The target was an IPT/TIG domain-containing protein from Euteleostomi.

Target sequence: MATPCIKAISPSEGWTTGGATVIIIGDNFFDGLQVIFGTMLVWSELITPHAIRVQTPPRHIPGVVEVTLSYKSKQFCKGTPGRFIYTVKVQAQLF

Starting nanobody, numbered sequentially along the chain: QVQLQESGGGLVQPGGSLRLSCAASGSTFRFNVMGWYRQDPGKGRELVALITIDRITFYAGSVKGRFTISRDNAKNTVYLEMSSLKPEDTAVYYCNADRQGPGGRAEEFWGQGTQVTVSS

Folding the sequences together gives this model.
């Protein structure tokens, strides 16, 4: 069995409030493969063996999180994780 | 209020081509993922193609190599160029887009659909 791996995430940034749709891009994806944003398990939808759709979880702190995969408590992509950048939506910039 | 408007459907002979367009109005917010789904009467909607804001594309196996999805982020518009059309491509085609919504859930939008009919 080939090991799931992440090659890219698109888009690779979003607001800390979460709820942004992103696509995890890679190889050897299958139904039941779980996506981890930092330490947060997220609901995911398999699109193809190369693409998983997720909605980003909210996070209190801005910054970069590592995105990894999990199945039955085994983690994948720890040496080559995806990266997602959380940013804060600044109210003053909306005026 | 976000509205998605499809255009470009119609009747075409097998082997022909069509270009679908879908423009989003009522929002300056960018859509992370836009796409096209299609549906025959009495069946569920099936994915045709998706495109991310970074223009990474994904296609259903049945259309790969024949259809091309693209987007114009400045116009909030997504396109589907269909070539080598077959009778089995006959369906209502729906535009889909989402944006970041409250409470950590994406807010999803659908167009009203445009009919594509492929027959001799």
């Amino acid at each position: 069995m080939a090991t799931p791996c992440i090659k890219a995430i698109s888009p690779s940034e979003g607001w800390t409030t979460g709820g942004a749709t992103v696509i995890i891009i890679g190889d050897n994806f299958f139904d039941g493969l779980q996506v981890i944003f930092g330490t947060m398990l997220v609901w995911s939808e398999l699109i193809t063996p190369h693409a998983i759709r997720v909605q980003t979880p909210p996070r209190h702190i801005p910054g970069v999180v590592e995105v990894t995969l999990s199945y039955k408590s085994k983690q994948f992509c720890k040496g080559t994780p995806g990266r997602f950048i959380y940013t804060v939506k600044v109210q003053a910039q909306l005026f | 209020q976000v509205q998605l408007q499809e255009s470009g459907g119609g009747l075409v002979q097998p082997g022909g081509s069509l270009r679908l367009s879908c423009a989003a109005s009522g929002s300056t917010f960018r859509f992370n993922v836009m796409g096209w789904y299609r549906q025959d009467p009495g069946k569920g909607r099936e994915l045709v193609a998706l495109i991310t804001i970074d223009r990474i594309t994904f296609y259903a196996g049945s259309v790969k190599g024949r259809f091309t999805i693209s987007r114009d982020n400045a116009k909030n518009t997504v396109y589907l160029e269909m070539s080598s059309l077959k009778p089995e491509d006959t369906a209502v085609y729906y535009c889909n887009a989402d944006r970041q919504g409250p409470g950590g859930r994406a807010e999803e939008f659908w167009g009203q659909g445009t009919q594509v009919t492929v027959s001799s």

Every structure and binding outcome here was predicted, not measured.

We began with F29N/D98G on the nanobody, which seemed to leave predicted affinity far lower, so the start remained our working design. The variant had no reliable pose. Binder F29 had made no steady contact, whereas D98 had hydrogen-bonded to target T21, making glycine's missing side chain the likelier cause.

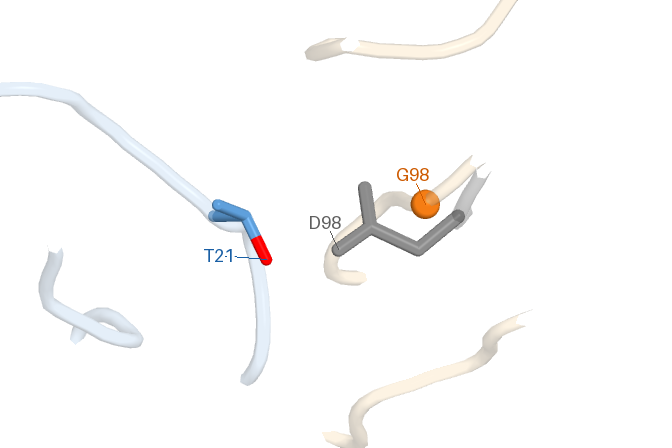
D98G is overlaid on the earlier pose near target T21, with the old side chain gray, the new residue orange and the target blue. In every panel, a dashed line is a polar contact in that particular model; only those that persist from model to model count as bonds in the text.

Next came V33I/R105G, and the result was a predicted gain in binding, so we kept both edits. In CDR1, the larger isoleucine still rested on target T21 and I23. In CDR3, arginine had only grazed target G19, while glycine formed a backbone hydrogen bond with target G18, perhaps helped by its flexibility. Binder P102 also gained a backbone hydrogen bond to target K89.

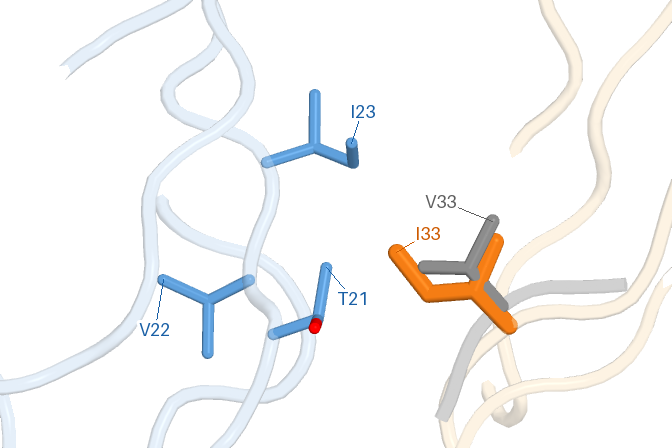
V33I is shown beside target T21, V22 and I23.

For F58V/G103S, modelled binding improved greatly, and this became the working design. In CDR2, phenylalanine had covered target I23, I25 and A51, and valine kept only A51. But binder L50 now reached target I23, and binder I56 reached target S10, suggesting that less bulk let the neighbors settle. Binder position 103 merely traded a faint touch on target K89 for one on T17.

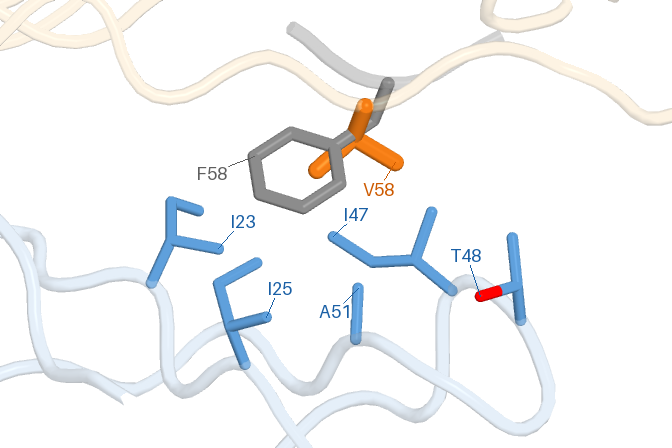
F58V is shown with target I23, I25 and A51.

T52A/P102I appeared to leave predicted affinity much lower, and we dropped it. In CDR2, alanine lacked threonine's hydroxyl and lost the hydrogen bond to target S10, along with packing on I23. Binder position 102 stayed marginal, though removing proline may also have loosened CDR3.

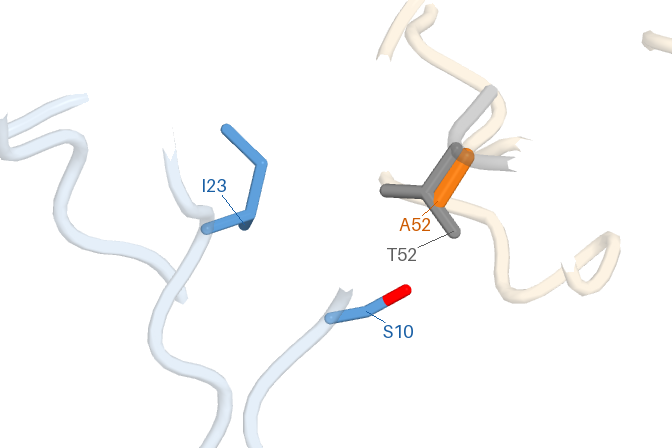
T52A is shown with target S10 and I23.

The following step, V58N/G104R, gave a large predicted loss against the working design. No trustworthy pose emerged. A polar asparagine may have suited target A51 poorly, or arginine may have crowded target T17 and G18, which glycine had only brushed.

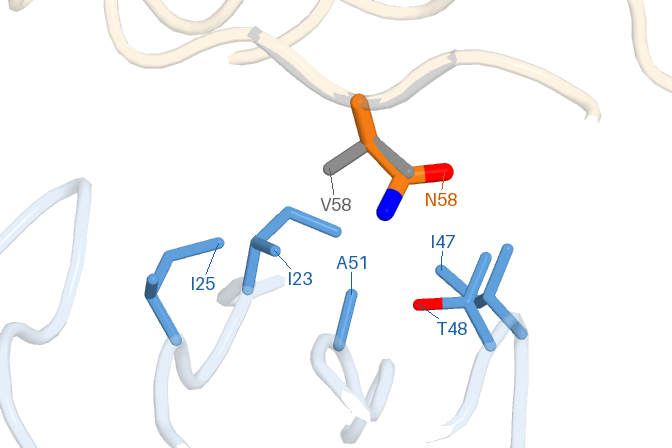
V58N is overlaid on the earlier pose near target I23, I25 and A51.

With I33Y/L50M, computed binding deteriorated sharply. Tyrosine kept target T21 but lost I23, while methionine held I23 and added target I47. Binder N32 gained a hydrogen bond to the target's T21 backbone, but binder I56 left target S10. Perhaps the new shapes shifted the fit; neither edit was kept.

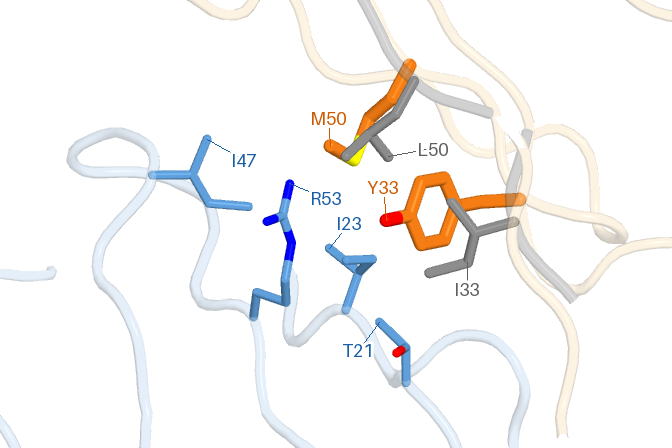
I33Y/L50M is shown with target T21, I23, I47 and R53.

D54E/G101R seemed to leave predicted affinity higher, and both edits joined the working design. In CDR2, aspartate had hydrogen-bonded to target S10 alone. Glutamate, one carbon longer, kept that bond, added bonds to the side chain and backbone of target S12, and lay against P11 and S12. Binder I33 and T52 also gained target P11, and binder P102 gained target W15. Arginine only skimmed target W15 and T17, much as glycine had skimmed W15, so glutamate's reach was a plausible explanation, though never tested alone.

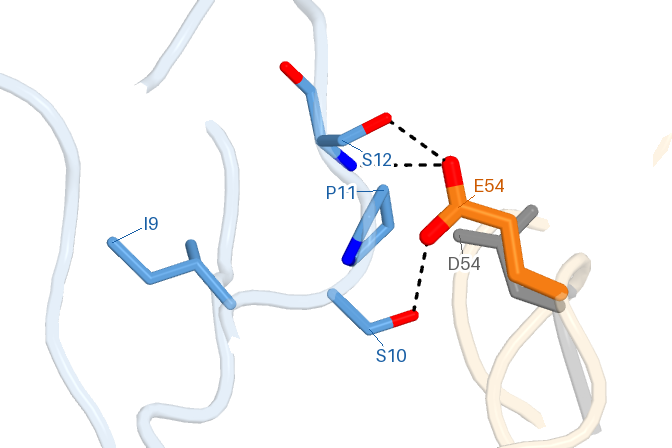
D54E is shown with target S10, P11 and S12.

We turned to I33S/A106Q, and the result was a loss in predicted binding, so we set it aside. Small, polar serine gave up isoleucine's contacts with target P11, T21 and I23. Glutamine replaced alanine's backbone bond to target G19 with a hydrogen bond to T21 and packing on Q55, apparently too little compensation.

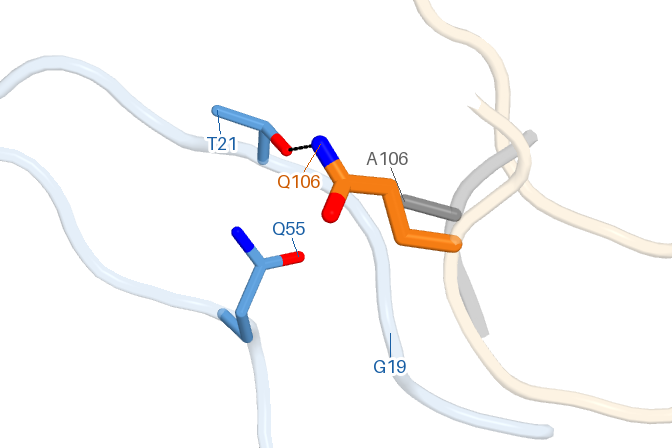
A106Q is shown with target G19, T21 and Q55.

For D98Y/R101K, expected binding fell steeply, and the working design stood. The variant could not be placed with confidence. Lysine preserved the charge at a peripheral position, so suspicion fell on the bulky tyrosine, which replaced the aspartate bonded to target T21.

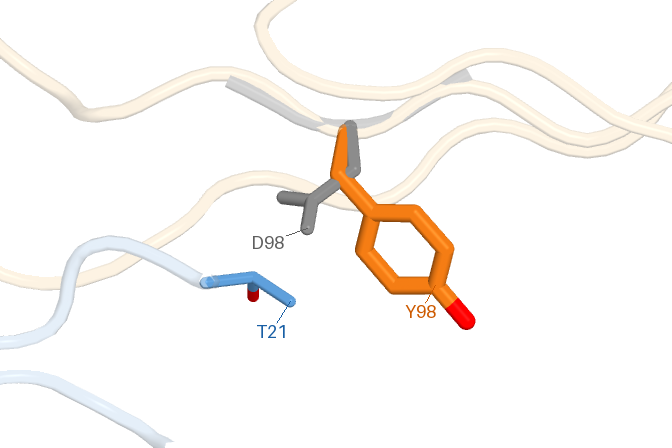
D98Y is overlaid on the earlier pose beside target T21.

T28E/P102K appeared to leave computed affinity far lower and was discarded. Binder position 28 had no steady contact either way. Proline had rested on target W15 and K89, with a backbone hydrogen bond to T17; lysine retained only K89, a like-charged neighbor. Binder T52 and E54 also lost packing on target P11 and S12, respectively, suggesting that the disturbance spread to CDR2.

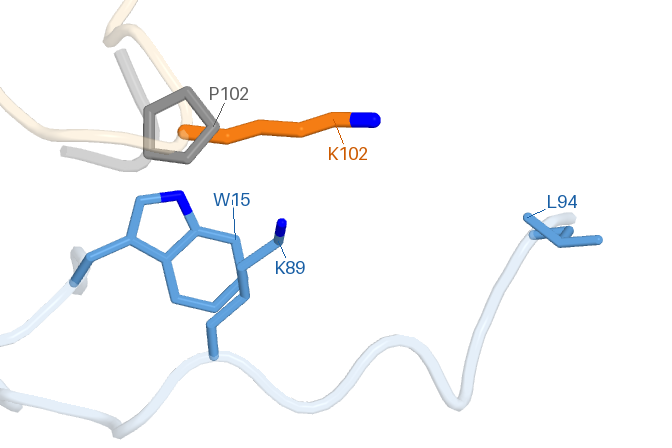
P102K is shown with target W15, K89 and L94.

Then came F29M/S103A, and predicted binding was about level with the working design, which we retained. Phenylalanine had leaned on target L94, whereas methionine just grazed target W15. Serine and alanine both scarcely reached target T17. Neither original side chain seemed essential.

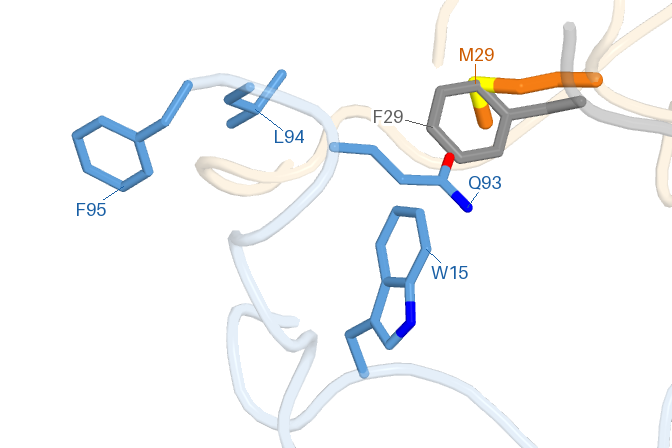
F29M is shown with target W15 and L94.

With T52I/P102F, modelled binding worsened greatly, and we moved on. There was no dependable pose to inspect. Isoleucine could not supply threonine's hydroxyl bond to target S10, and phenylalanine removed the rigid proline beside target W15 and K89. Either could have mattered.

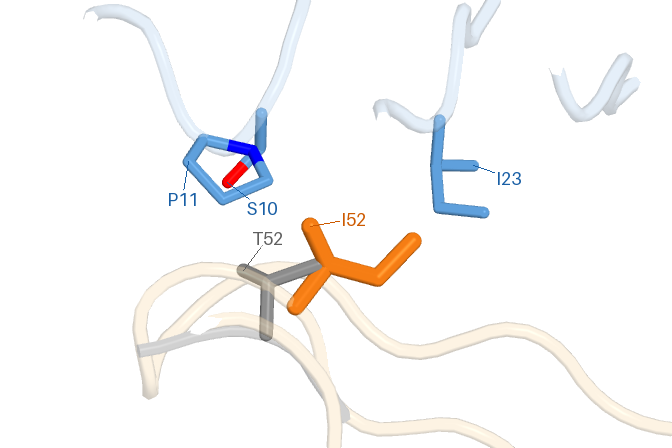
T52I is overlaid on the earlier pose near target S10, P11 and I23.

L50Y/Q100V seemed to leave predicted affinity far below that of the working design. Its pose was unresolved. In CDR3, glutamine had hydrogen-bonded to the target backbone at W15 and G18, which valine's side chain could not do. Tyrosine may also have been too large for leucine's place against target I23.

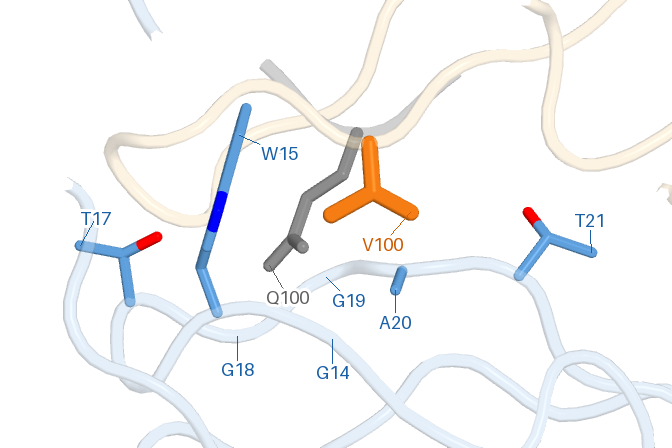
Q100V is overlaid on the earlier pose near target W15, G18 and A20.

Our next step, I53L/Q100W, brought a large loss in predicted binding and was not kept. Tryptophan lay against target G14, W15 and A20 but made neither of glutamine's hydrogen bonds, suggesting that bulk was no substitute. Leucine lost isoleucine's contact with target P11, and binder I33 and T52 slipped off that proline too.

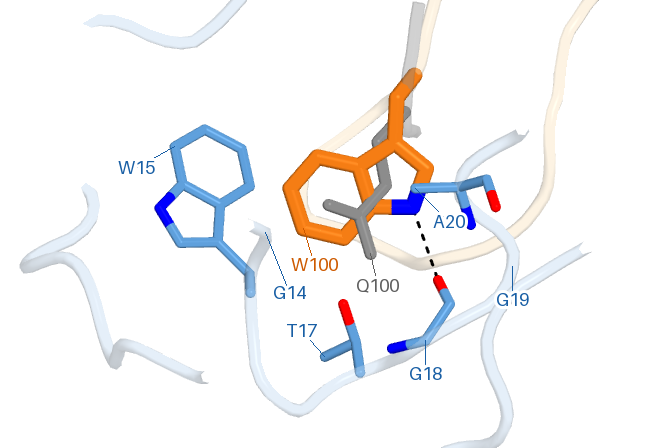
Q100W is shown with target G14, W15, G18 and A20.

For F29I/E54W, computed binding dropped far below the working design's. No convincing pose was found. Binder position 29, beside target L94, had already tolerated methionine, so the likelier problem was tryptophan replacing glutamate's hydrogen bonds to target S10 and S12.

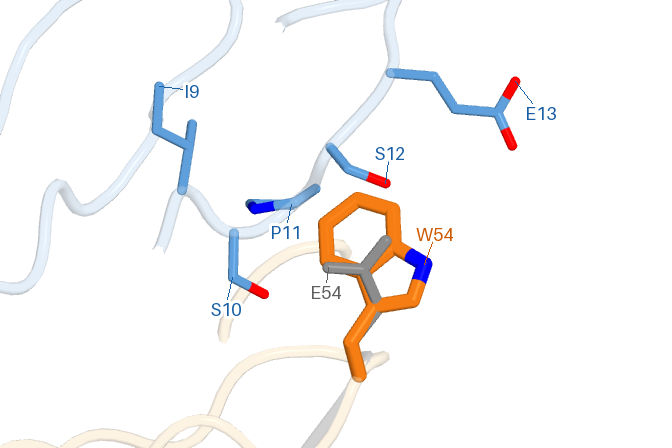
E54W is overlaid on the earlier pose near target S10, P11 and S12.

F29L/I53L appeared to leave predicted affinity roughly where it was, and the working design stayed. Binder position 29 moved from target L94 to W15. Target P11 lost binder I33 and was only brushed by L53, while binder N32 gained a hydrogen bond to the target's T21 backbone. This tolerance of I53L pointed toward Q100W as the main trouble in their earlier pairing.

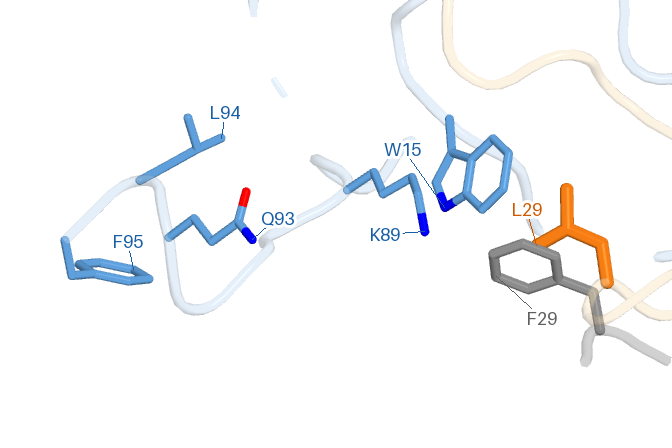
F29L is shown with target W15 and L94.

We examined T52Q/Q100M, and the result was a large predicted loss relative to the working design. The pose was too uncertain to read. Methionine had roughly glutamine's length without its amide for bonding to target W15 and G18, while glutamine at binder position 52 may have been too long to bond to target S10.

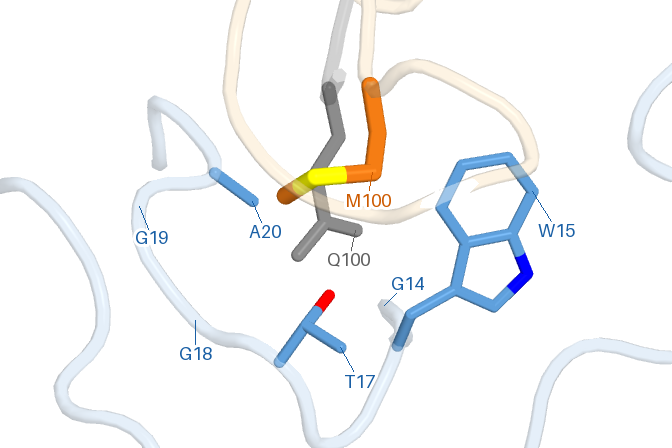
Q100M is overlaid on the earlier pose near target W15, G18 and A20.

The best design therefore carried V33I/D54E/F58V/G101R/G103S/R105G. It had a confidently modelled interface and was predicted to bind far better than the start.

Its sequence was: QVQLQESGGGLVQPGGSLRLSCAASGSTFRFNIMGWYRQDPGKGRELVALITIERITVYAGSVKGRFTISRDNAKNTVYLEMSSLKPEDTAVYYCNADRQRPSGGAEEFWGQGTQVTVSS

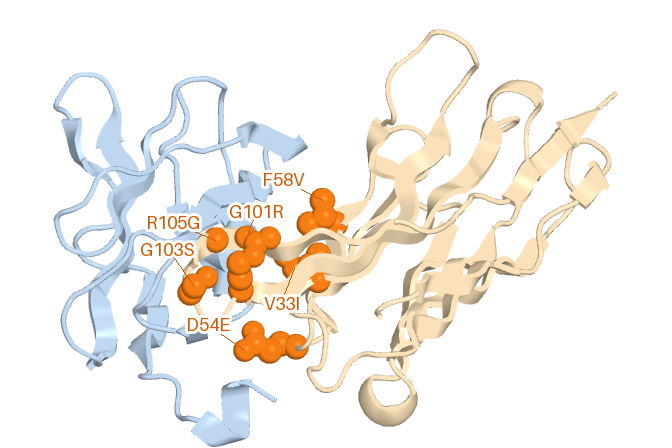
The final complex is shown with the target pale blue, the binder pale orange and the side chains changed from the start as orange spheres.

So what did this target want? Because edits came in pairs, our reading of any single position remained an inference. Along target S10, P11 and S12, the predictions favored a short hydroxyl side chain at binder 52 and glutamate's reach at 54. Across target T21, I23 and A51, they favored modest aliphatic side chains: binder I33, L50 and V58. Binder Y37 hydrogen-bonded to target R53 but was never varied.

In CDR3, they favored D98 bonding to target T21, the Q100 amide bonding to the target backbone at W15 and G18, proline at 102 against target W15 and K89, and glycine at 105. Binder positions 29 and 103 tolerated modest changes. What the predictions suggested avoiding was aromatic bulk at binder 33, 50 or 58, small polar residues at 33 or 58, replacing P102, and trading away the hydrogen bonds at 52, 54, 98 or 100.